# Exploring a nanobody interface with a DUF6980 protein

The target was a DUF6980 domain-containing protein from *Kribbella flavida*, possibly a single domain of it.

Target sequence: MSDQCCDMMRNAIEVDDIPVFYRPRFRTWVLEQQDGLNTRWRLEYCPWCGVKLPSSLSEEWMTEMNRRGFGPRAQDDDLPADLLDDRWWKALGL

Starting nanobody, numbered sequentially along the chain: QVQLVESGGGLVQAGGSLRLSCTASGRIDDDYAMAWFRQAPGKEREFLATVLWSSGTTYYMDSVKGRFTISRDKGKNTVYLQMDSLKPEDTAVYYCTAQDIEDLGYDYWGQGTQVTVSS

The predicted pose of the binder on its target:
Amino acid sequence: MSDQCCDMMRNAIEVDDIPVFYRPRFRTWVLEQQDGLNTRWRLEYCPWCGVKLPSSLSEEWMTEMNRRGFGPRAQDDDLPADLLDDRWWKALGL
Amino acid sequence: QVQLVESGGGLVQAGGSLRLSCTASGRIDDDYAMAWFRQAPGKEREFLATVLWSSGTTYYMDSVKGRFTISRDKGKNTVYLQMDSLKPEDTAVYYCTAQDIEDLGYDYWGQGTQVTVSS
């Protein structure tokens, strides 16, 4: 369980109809656009307390996936479970 | 939205070289991977190479490694595919793609550019 930066962020992720989410795989906080198309907006700062949020690990994830021999078209069903959450980058000390 | 326009295709003799360009008409985010695919008539689309937009890191399929070079120029919003030592089997429509790394099921595709390699 990760600590949130403030009470408002903690409350936002606990309420189903506030579209703020943490993505452990990429270490990103996102605002999900409610258009049915899975559009996401990365948050660089907490919209309530203003603290800078962690940078995305998307390129690091792609590098690790390719290092393990998976191509850029690999699907989640084809990937090891540790690449689908925060385990891969915690193992690398990130 | 991102729109991609390929250029640089054409007819070239075997052993020759060609440089493809792909220019984006929208902002390419730092979380994007750019890639080239190709499709010969009657065959499935084939991944060739990718370049990570932020770092410039590249990955290649073995079939083109050493002959093809992918690169990008962030200032021109453009990705390139330098193709050397071309063979008749490289004849195909070449497609540029842009993919949000955090949403691997969602790609932008160009219209394609024809490359024909004569023997």

All structures and outcomes here are computed predictions, and none has been measured in an experiment.

## 1. S55F

In the predictions, S55F appeared to compromise binding relative to the template, the best design so far (here, the starting nanobody). Binder S55, in CDR2, had hydrogen-bonded to target E59 through both backbone and side chain. The variant could not be placed reliably, perhaps because phenylalanine is bulky and has no hydroxyl to offer a carboxylate.

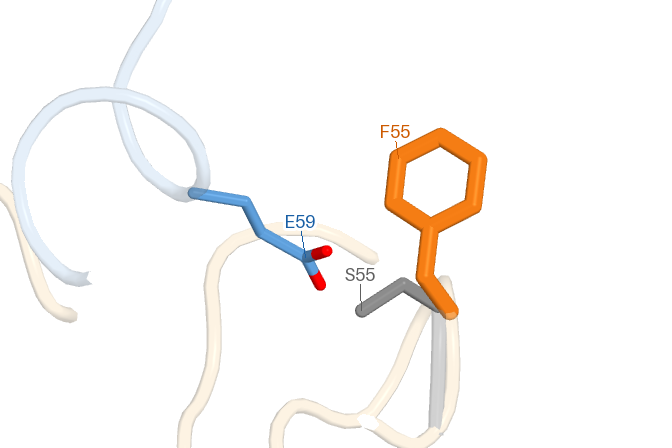
S55F near target E59, with the variant laid onto the earlier design's pose, the old side chain gray, the new one orange and target residues blue. Each close-up shows one of several predicted models, with close polar atoms joined by dashes; the text counts only contacts that most of the models share.

## 2. Y106R

Y106R, applied to this nanobody, yielded a tighter predicted binder. The CDR3 tyrosine had made no lasting contact, whereas arginine hydrogen-bonded to the backbone of target loop residues L37 and N38 and rested against N38. Its long reach and multiple donors probably suited exposed backbone carbonyls. This variant became the template.

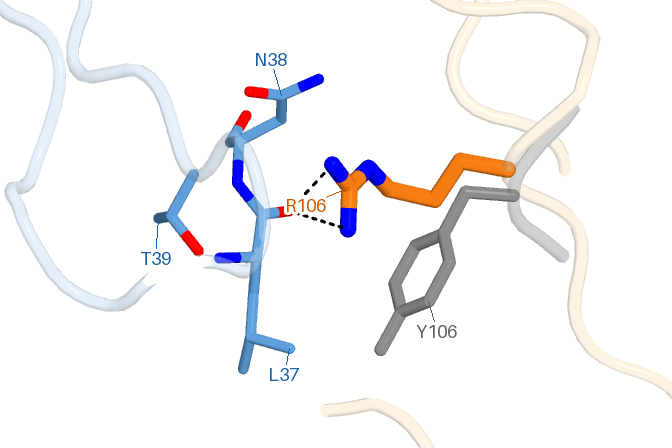
Y106R with target L37, N38 and T39.

## 3. R27L

R27L was predicted to leave the binder about as potent as the template. Neither side chain at this CDR1 position engaged the target consistently, so exchanging a charge for a hydrophobic group apparently mattered little. R27 was retained.

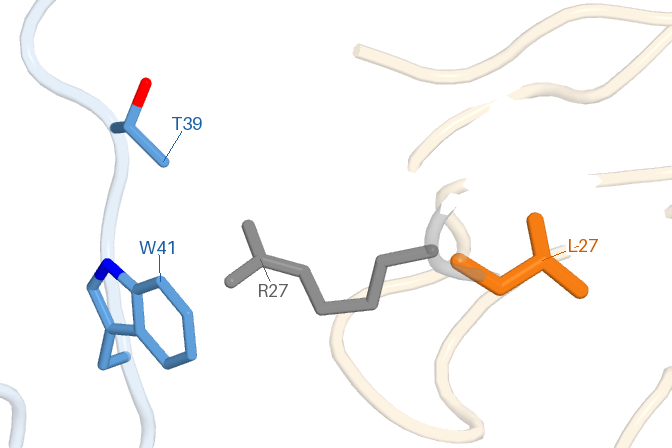
R27L with target T39 and W41.

## 4. S55H

According to the modelling, S55H appeared to weaken binding and was dropped. No dependable pose emerged to replace the one in which binder S55 hydrogen-bonded to target E59. Histidine, unlike phenylalanine, can donate a hydrogen bond, so the two results together suggested that serine's small size or precise geometry mattered.

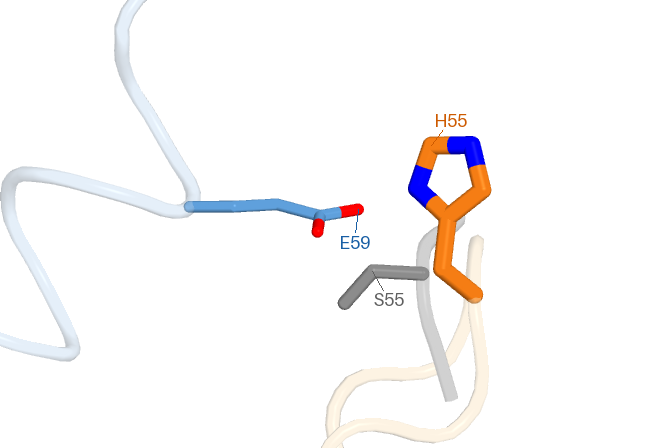
S55H near target E59.

## 5. L104F

L104F yielded a binder predicted to be equivalent to the template. In CDR3, phenylalanine lay against W61 of the target helix just as leucine had, and binder E102 picked up a hydrogen bond to target T28. The larger ring fitted but brought no evident advantage, so L104 stayed.

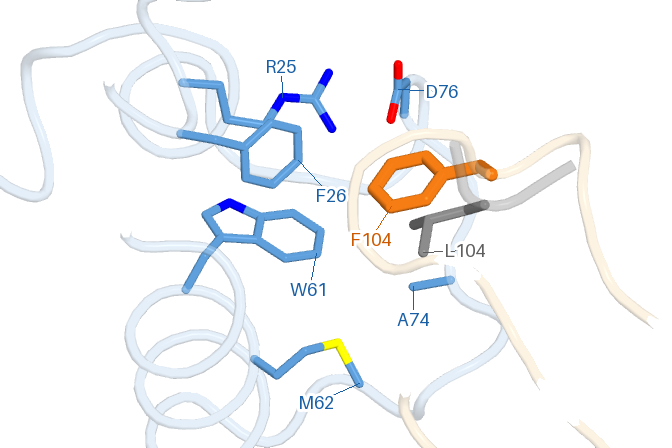
L104F with target R25, F26, W61, M62, A74 and D76.

## 6. L104I

L104I also left predicted potency about level with the template. Isoleucine gave up leucine's contact with target W61 and only grazed target R25, A74 and D76. That this cost so little suggested position 104 contributed modestly, at least among these hydrophobic side chains. The template was unchanged.

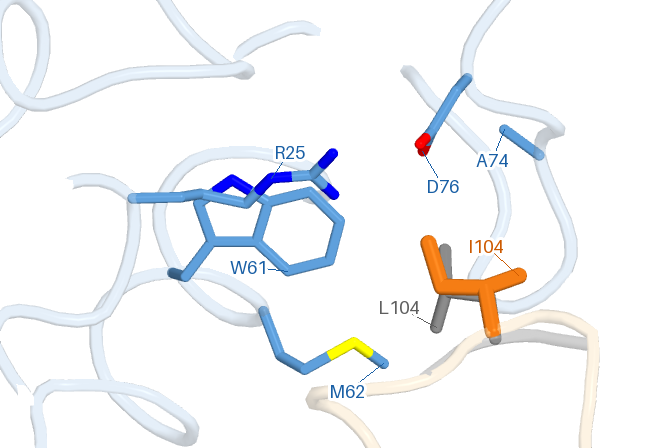
L104I with target R25, W61, M62, A74 and D76.

## 7. E102W

In the predictions, E102W appeared to compromise binding and was not kept. Binder E102, in CDR3, had formed a salt bridge with target R23, hydrogen-bonded to S56 and lain against F26 and S58. Tryptophan kept the backbone hydrogen bond to R23 and touched target R23, F26, T28, V30 and R40, but lost the side chain's polar pairings.

Elsewhere, binder D31 gained a salt bridge to target R40 and binder T50 met target P72. However, binder D31 and I101 stopped pressing on target S58, and binder S54 lost its backbone bond to target E59. Broader ring contact evidently did not make up for the carboxylate and the loosened hold on the helix.

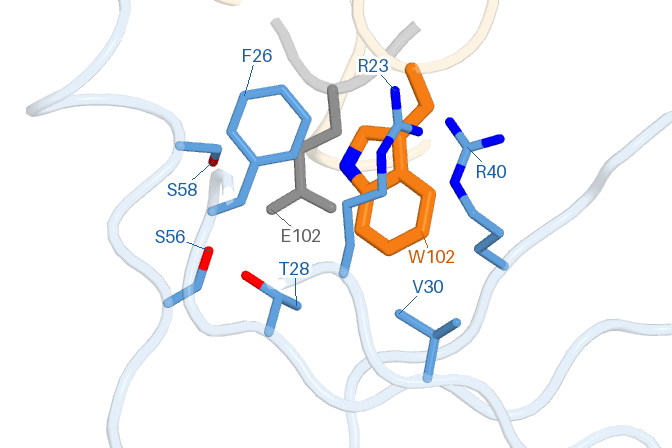
E102W with target R23, F26, T28, V30, R40, S56 and S58.

## 8. R106W

R106W yielded a looser predicted binder, so arginine stayed. The hydrogen bonds to the backbone of target L37 and N38 disappeared, and tryptophan found no regular partner. Binder D31 also lost its contacts with target S58. As with the original tyrosine, an aromatic ring seemed unable to reach the loop as arginine did.

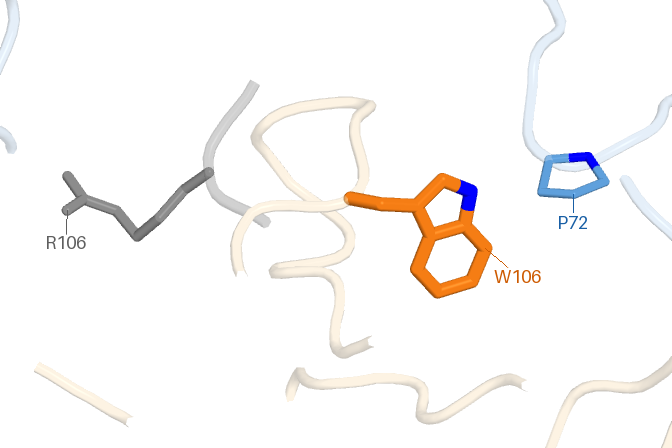
R106W with target P72, the old binder laid onto the new pose.

## 9. D31T

D31T was predicted to render the binder more potent than the template. In CDR1, aspartate had formed a salt bridge with target R42 and a hydrogen bond to target S58. Threonine kept only the close fit against S58, but binder D29 took over the bridge to R42, and binder T50 gained contact with target P72. The benefit may have come from this redistribution, which preserved the charge pair. D31T joined Y106R in the template.

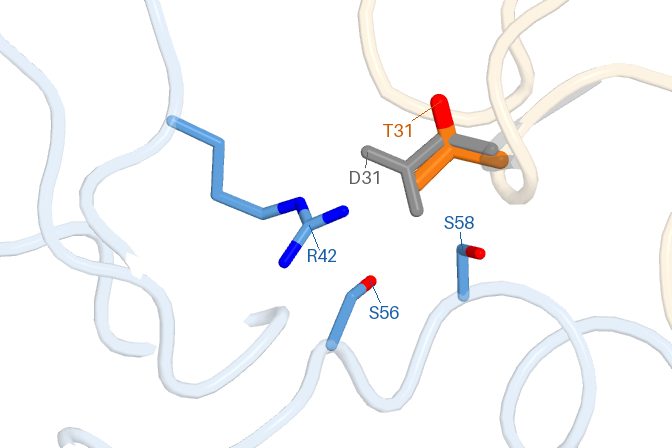
D31T with target R42, S56 and S58.

## 10. A33R

According to the modelling, A33R appeared to compromise binding severely. Alanine at this CDR1 position had no persistent target contact, and the arginine variant gave no trustworthy pose. A long, charged side chain may have been hard to accommodate in this template, but the contacts did not show why. The change was not kept.

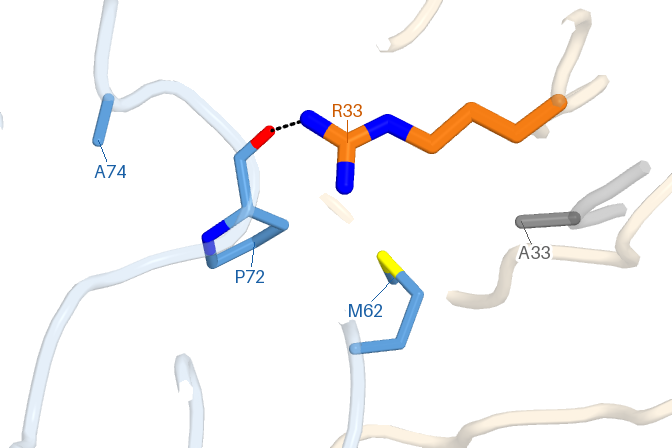
A33R with target M62, P72 and A74.

## 11. I101V

I101V yielded a far looser predicted binder and was discarded. Binder I101, in CDR3, had nestled against S58, W61 and M62 of the target helix. Valine is only one carbon smaller, yet the complex could no longer be modelled with confidence. This suggested that isoleucine's full length was needed to fill that largely hydrophobic site.

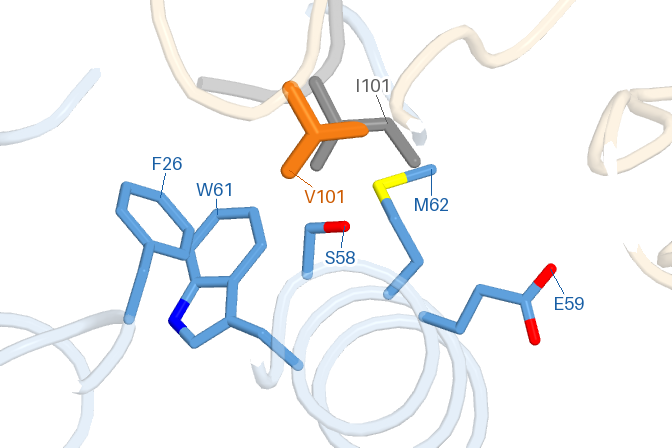
I101V with target F26, S58, E59, W61 and M62.

## 12. E102G

E102G was predicted to render the binder much less potent than the template, and no reliable pose was found. Glycine removed the side chain that had paired with target R23 and S56 and leaned on F26 and S58, and it may also have made CDR3 more flexible. With the tryptophan result, this suggested that filling the space helped and that glutamate's polar contacts helped further. E102 stayed.

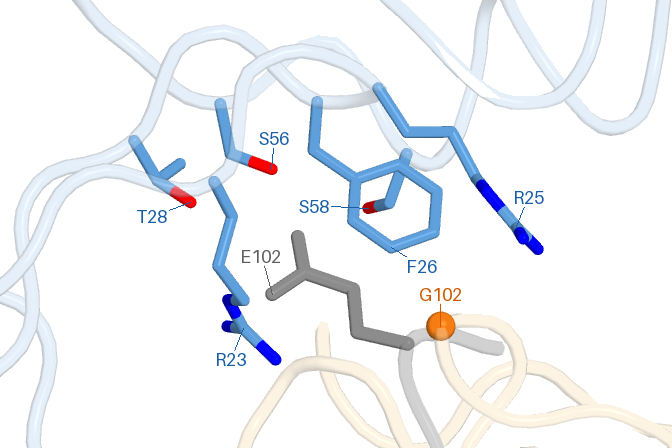
E102G with target R23, R25, F26, S56, S58 and T28.

## 13. L52P

In the predictions, L52P appeared to weaken binding and was set aside. Proline in CDR2 still touched target E59 and M62, as leucine had, and binder E102 gained a salt bridge to target R42 and a hydrogen bond to S58. However, binder D29, T31 and T50 lost their contacts with target R42, S58 and P72, respectively. Proline's constrained backbone may have shifted the surrounding loops.

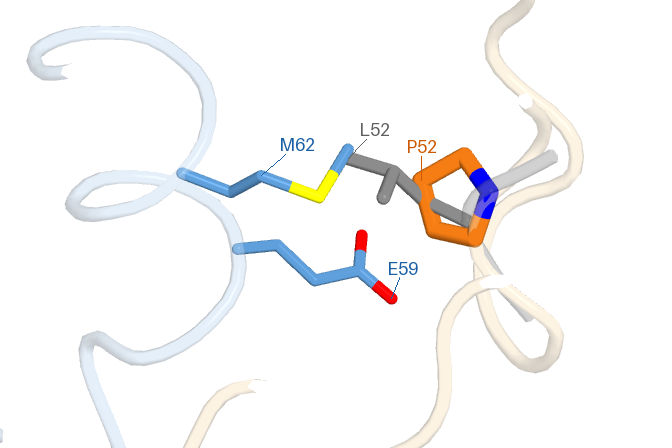
L52P with target E59 and M62.

## 14. S54R

S54R yielded a tighter predicted binder. Serine in CDR2 had touched target E59 and hydrogen-bonded to it through the backbone. Arginine kept both contacts, added salt bridges to target E59 and E60, and hydrogen-bonded to the backbone of target S56. Binder W53 also gained a backbone hydrogen bond to target E59, and binder Y59 a hydrogen bond to target T63. A positive charge beside two adjacent glutamates plausibly explained the gain, and S54R entered the template.

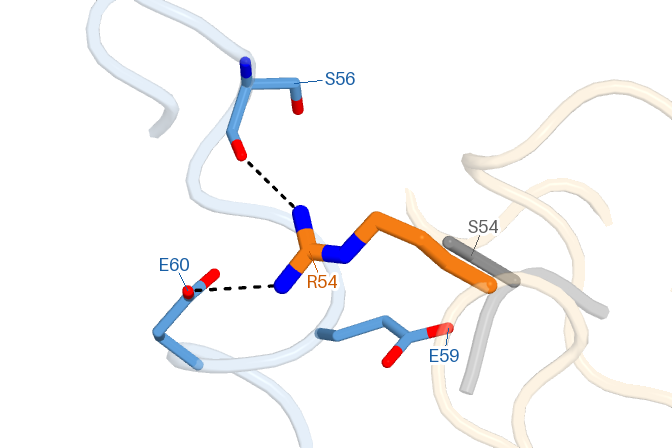
S54R with target S56, E59 and E60.

## 15. A33R

A33R, now made alongside R54, was predicted to render the binder more potent than the template. Where alanine had made no lasting contact, arginine hydrogen-bonded to the backbone of target P72, despite lying near the like charge of target R73. Binder F47 gained contact with R73, and binder E102 a hydrogen bond to target T28. Three interactions were lost: binder R54 with the backbone of target S56, binder Y59 with target T63, and the salt bridge from binder D107 to target R73.

Only S54R distinguished this background from that of variant 10. Its added grip on the helix may have steadied the complex enough to accommodate R33, though the contacts did not establish this. A33R was carried forward.

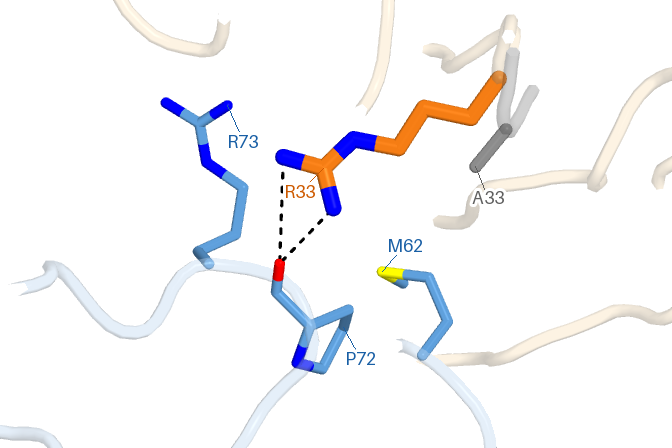
A33R with target M62, P72 and R73.

## 16. T57I

According to the modelling, T57I appeared to be neutral. Threonine in CDR2 had no regular target partner, and isoleucine merely brushed target T63, probably too lightly to matter. T57 was retained.

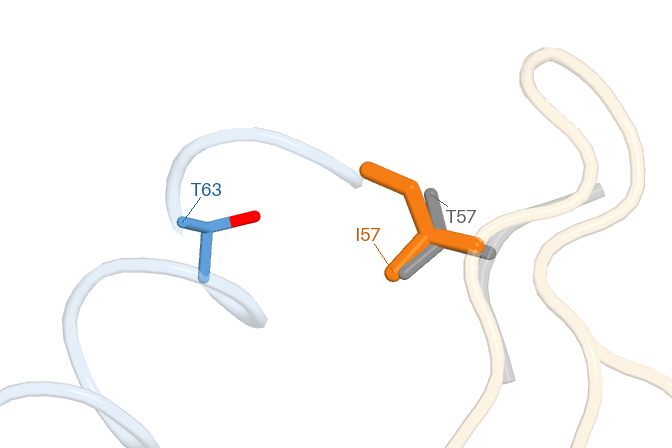
T57I near target T63.

## What the target favored

The best design was variant 15, carrying D31T/A33R/S54R/Y106R, and it was predicted to bind far better than the starting nanobody.

Final sequence: QVQLVESGGGLVQAGGSLRLSCTASGRIDDTYRMAWFRQAPGKEREFLATVLWRSGTTYYMDSVKGRFTISRDKGKNTVYLQMDSLKPEDTAVYYCTAQDIEDLGRDYWGQGTQVTVSS

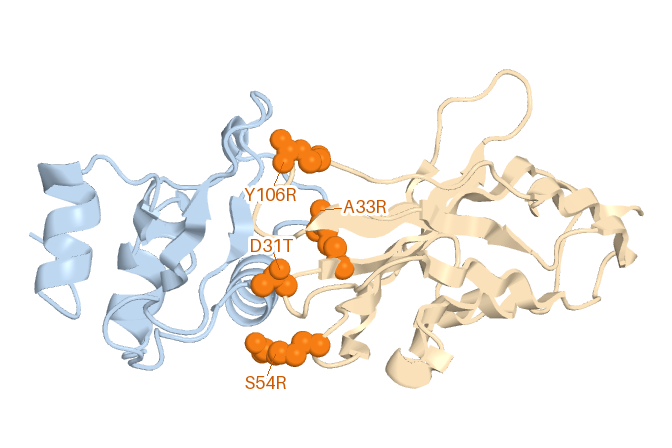
The whole final complex, with the target pale blue, the binder pale orange and side chains that differ from the start shown as orange spheres.

The predictions favored a close hold on the target helix. Its acidic residues suited an arginine at binder position 54, paired with target E59 and E60, and a small serine at 55, hydrogen-bonded to E59. Its hydrophobic surface suited binder I101 against target W61 and M62, with binder L52 also covering M62. Binder position 102 did best with glutamate, which in the final model lay against target F26, hydrogen-bonded to T28 and S56, and bound R23 through its backbone.

Around this core, the models favored neutral threonine at binder position 31, with binder D29 supplying the acid for target R42. Arginines at binder positions 106 and 33 reached the target backbone at L37 and P72, although R33 helped only once R54 was present. Binder framework residues F37 and F47, together with Y59, covered the target's P72 and R73 region, but none was varied.

Binder positions 27, 57 and 104 tolerated the substitutions tried without gaining from them. The predictions argued against rings at 55, aromatics at 106, proline at 52, shortening I101, and replacing E102 with either glycine or tryptophan.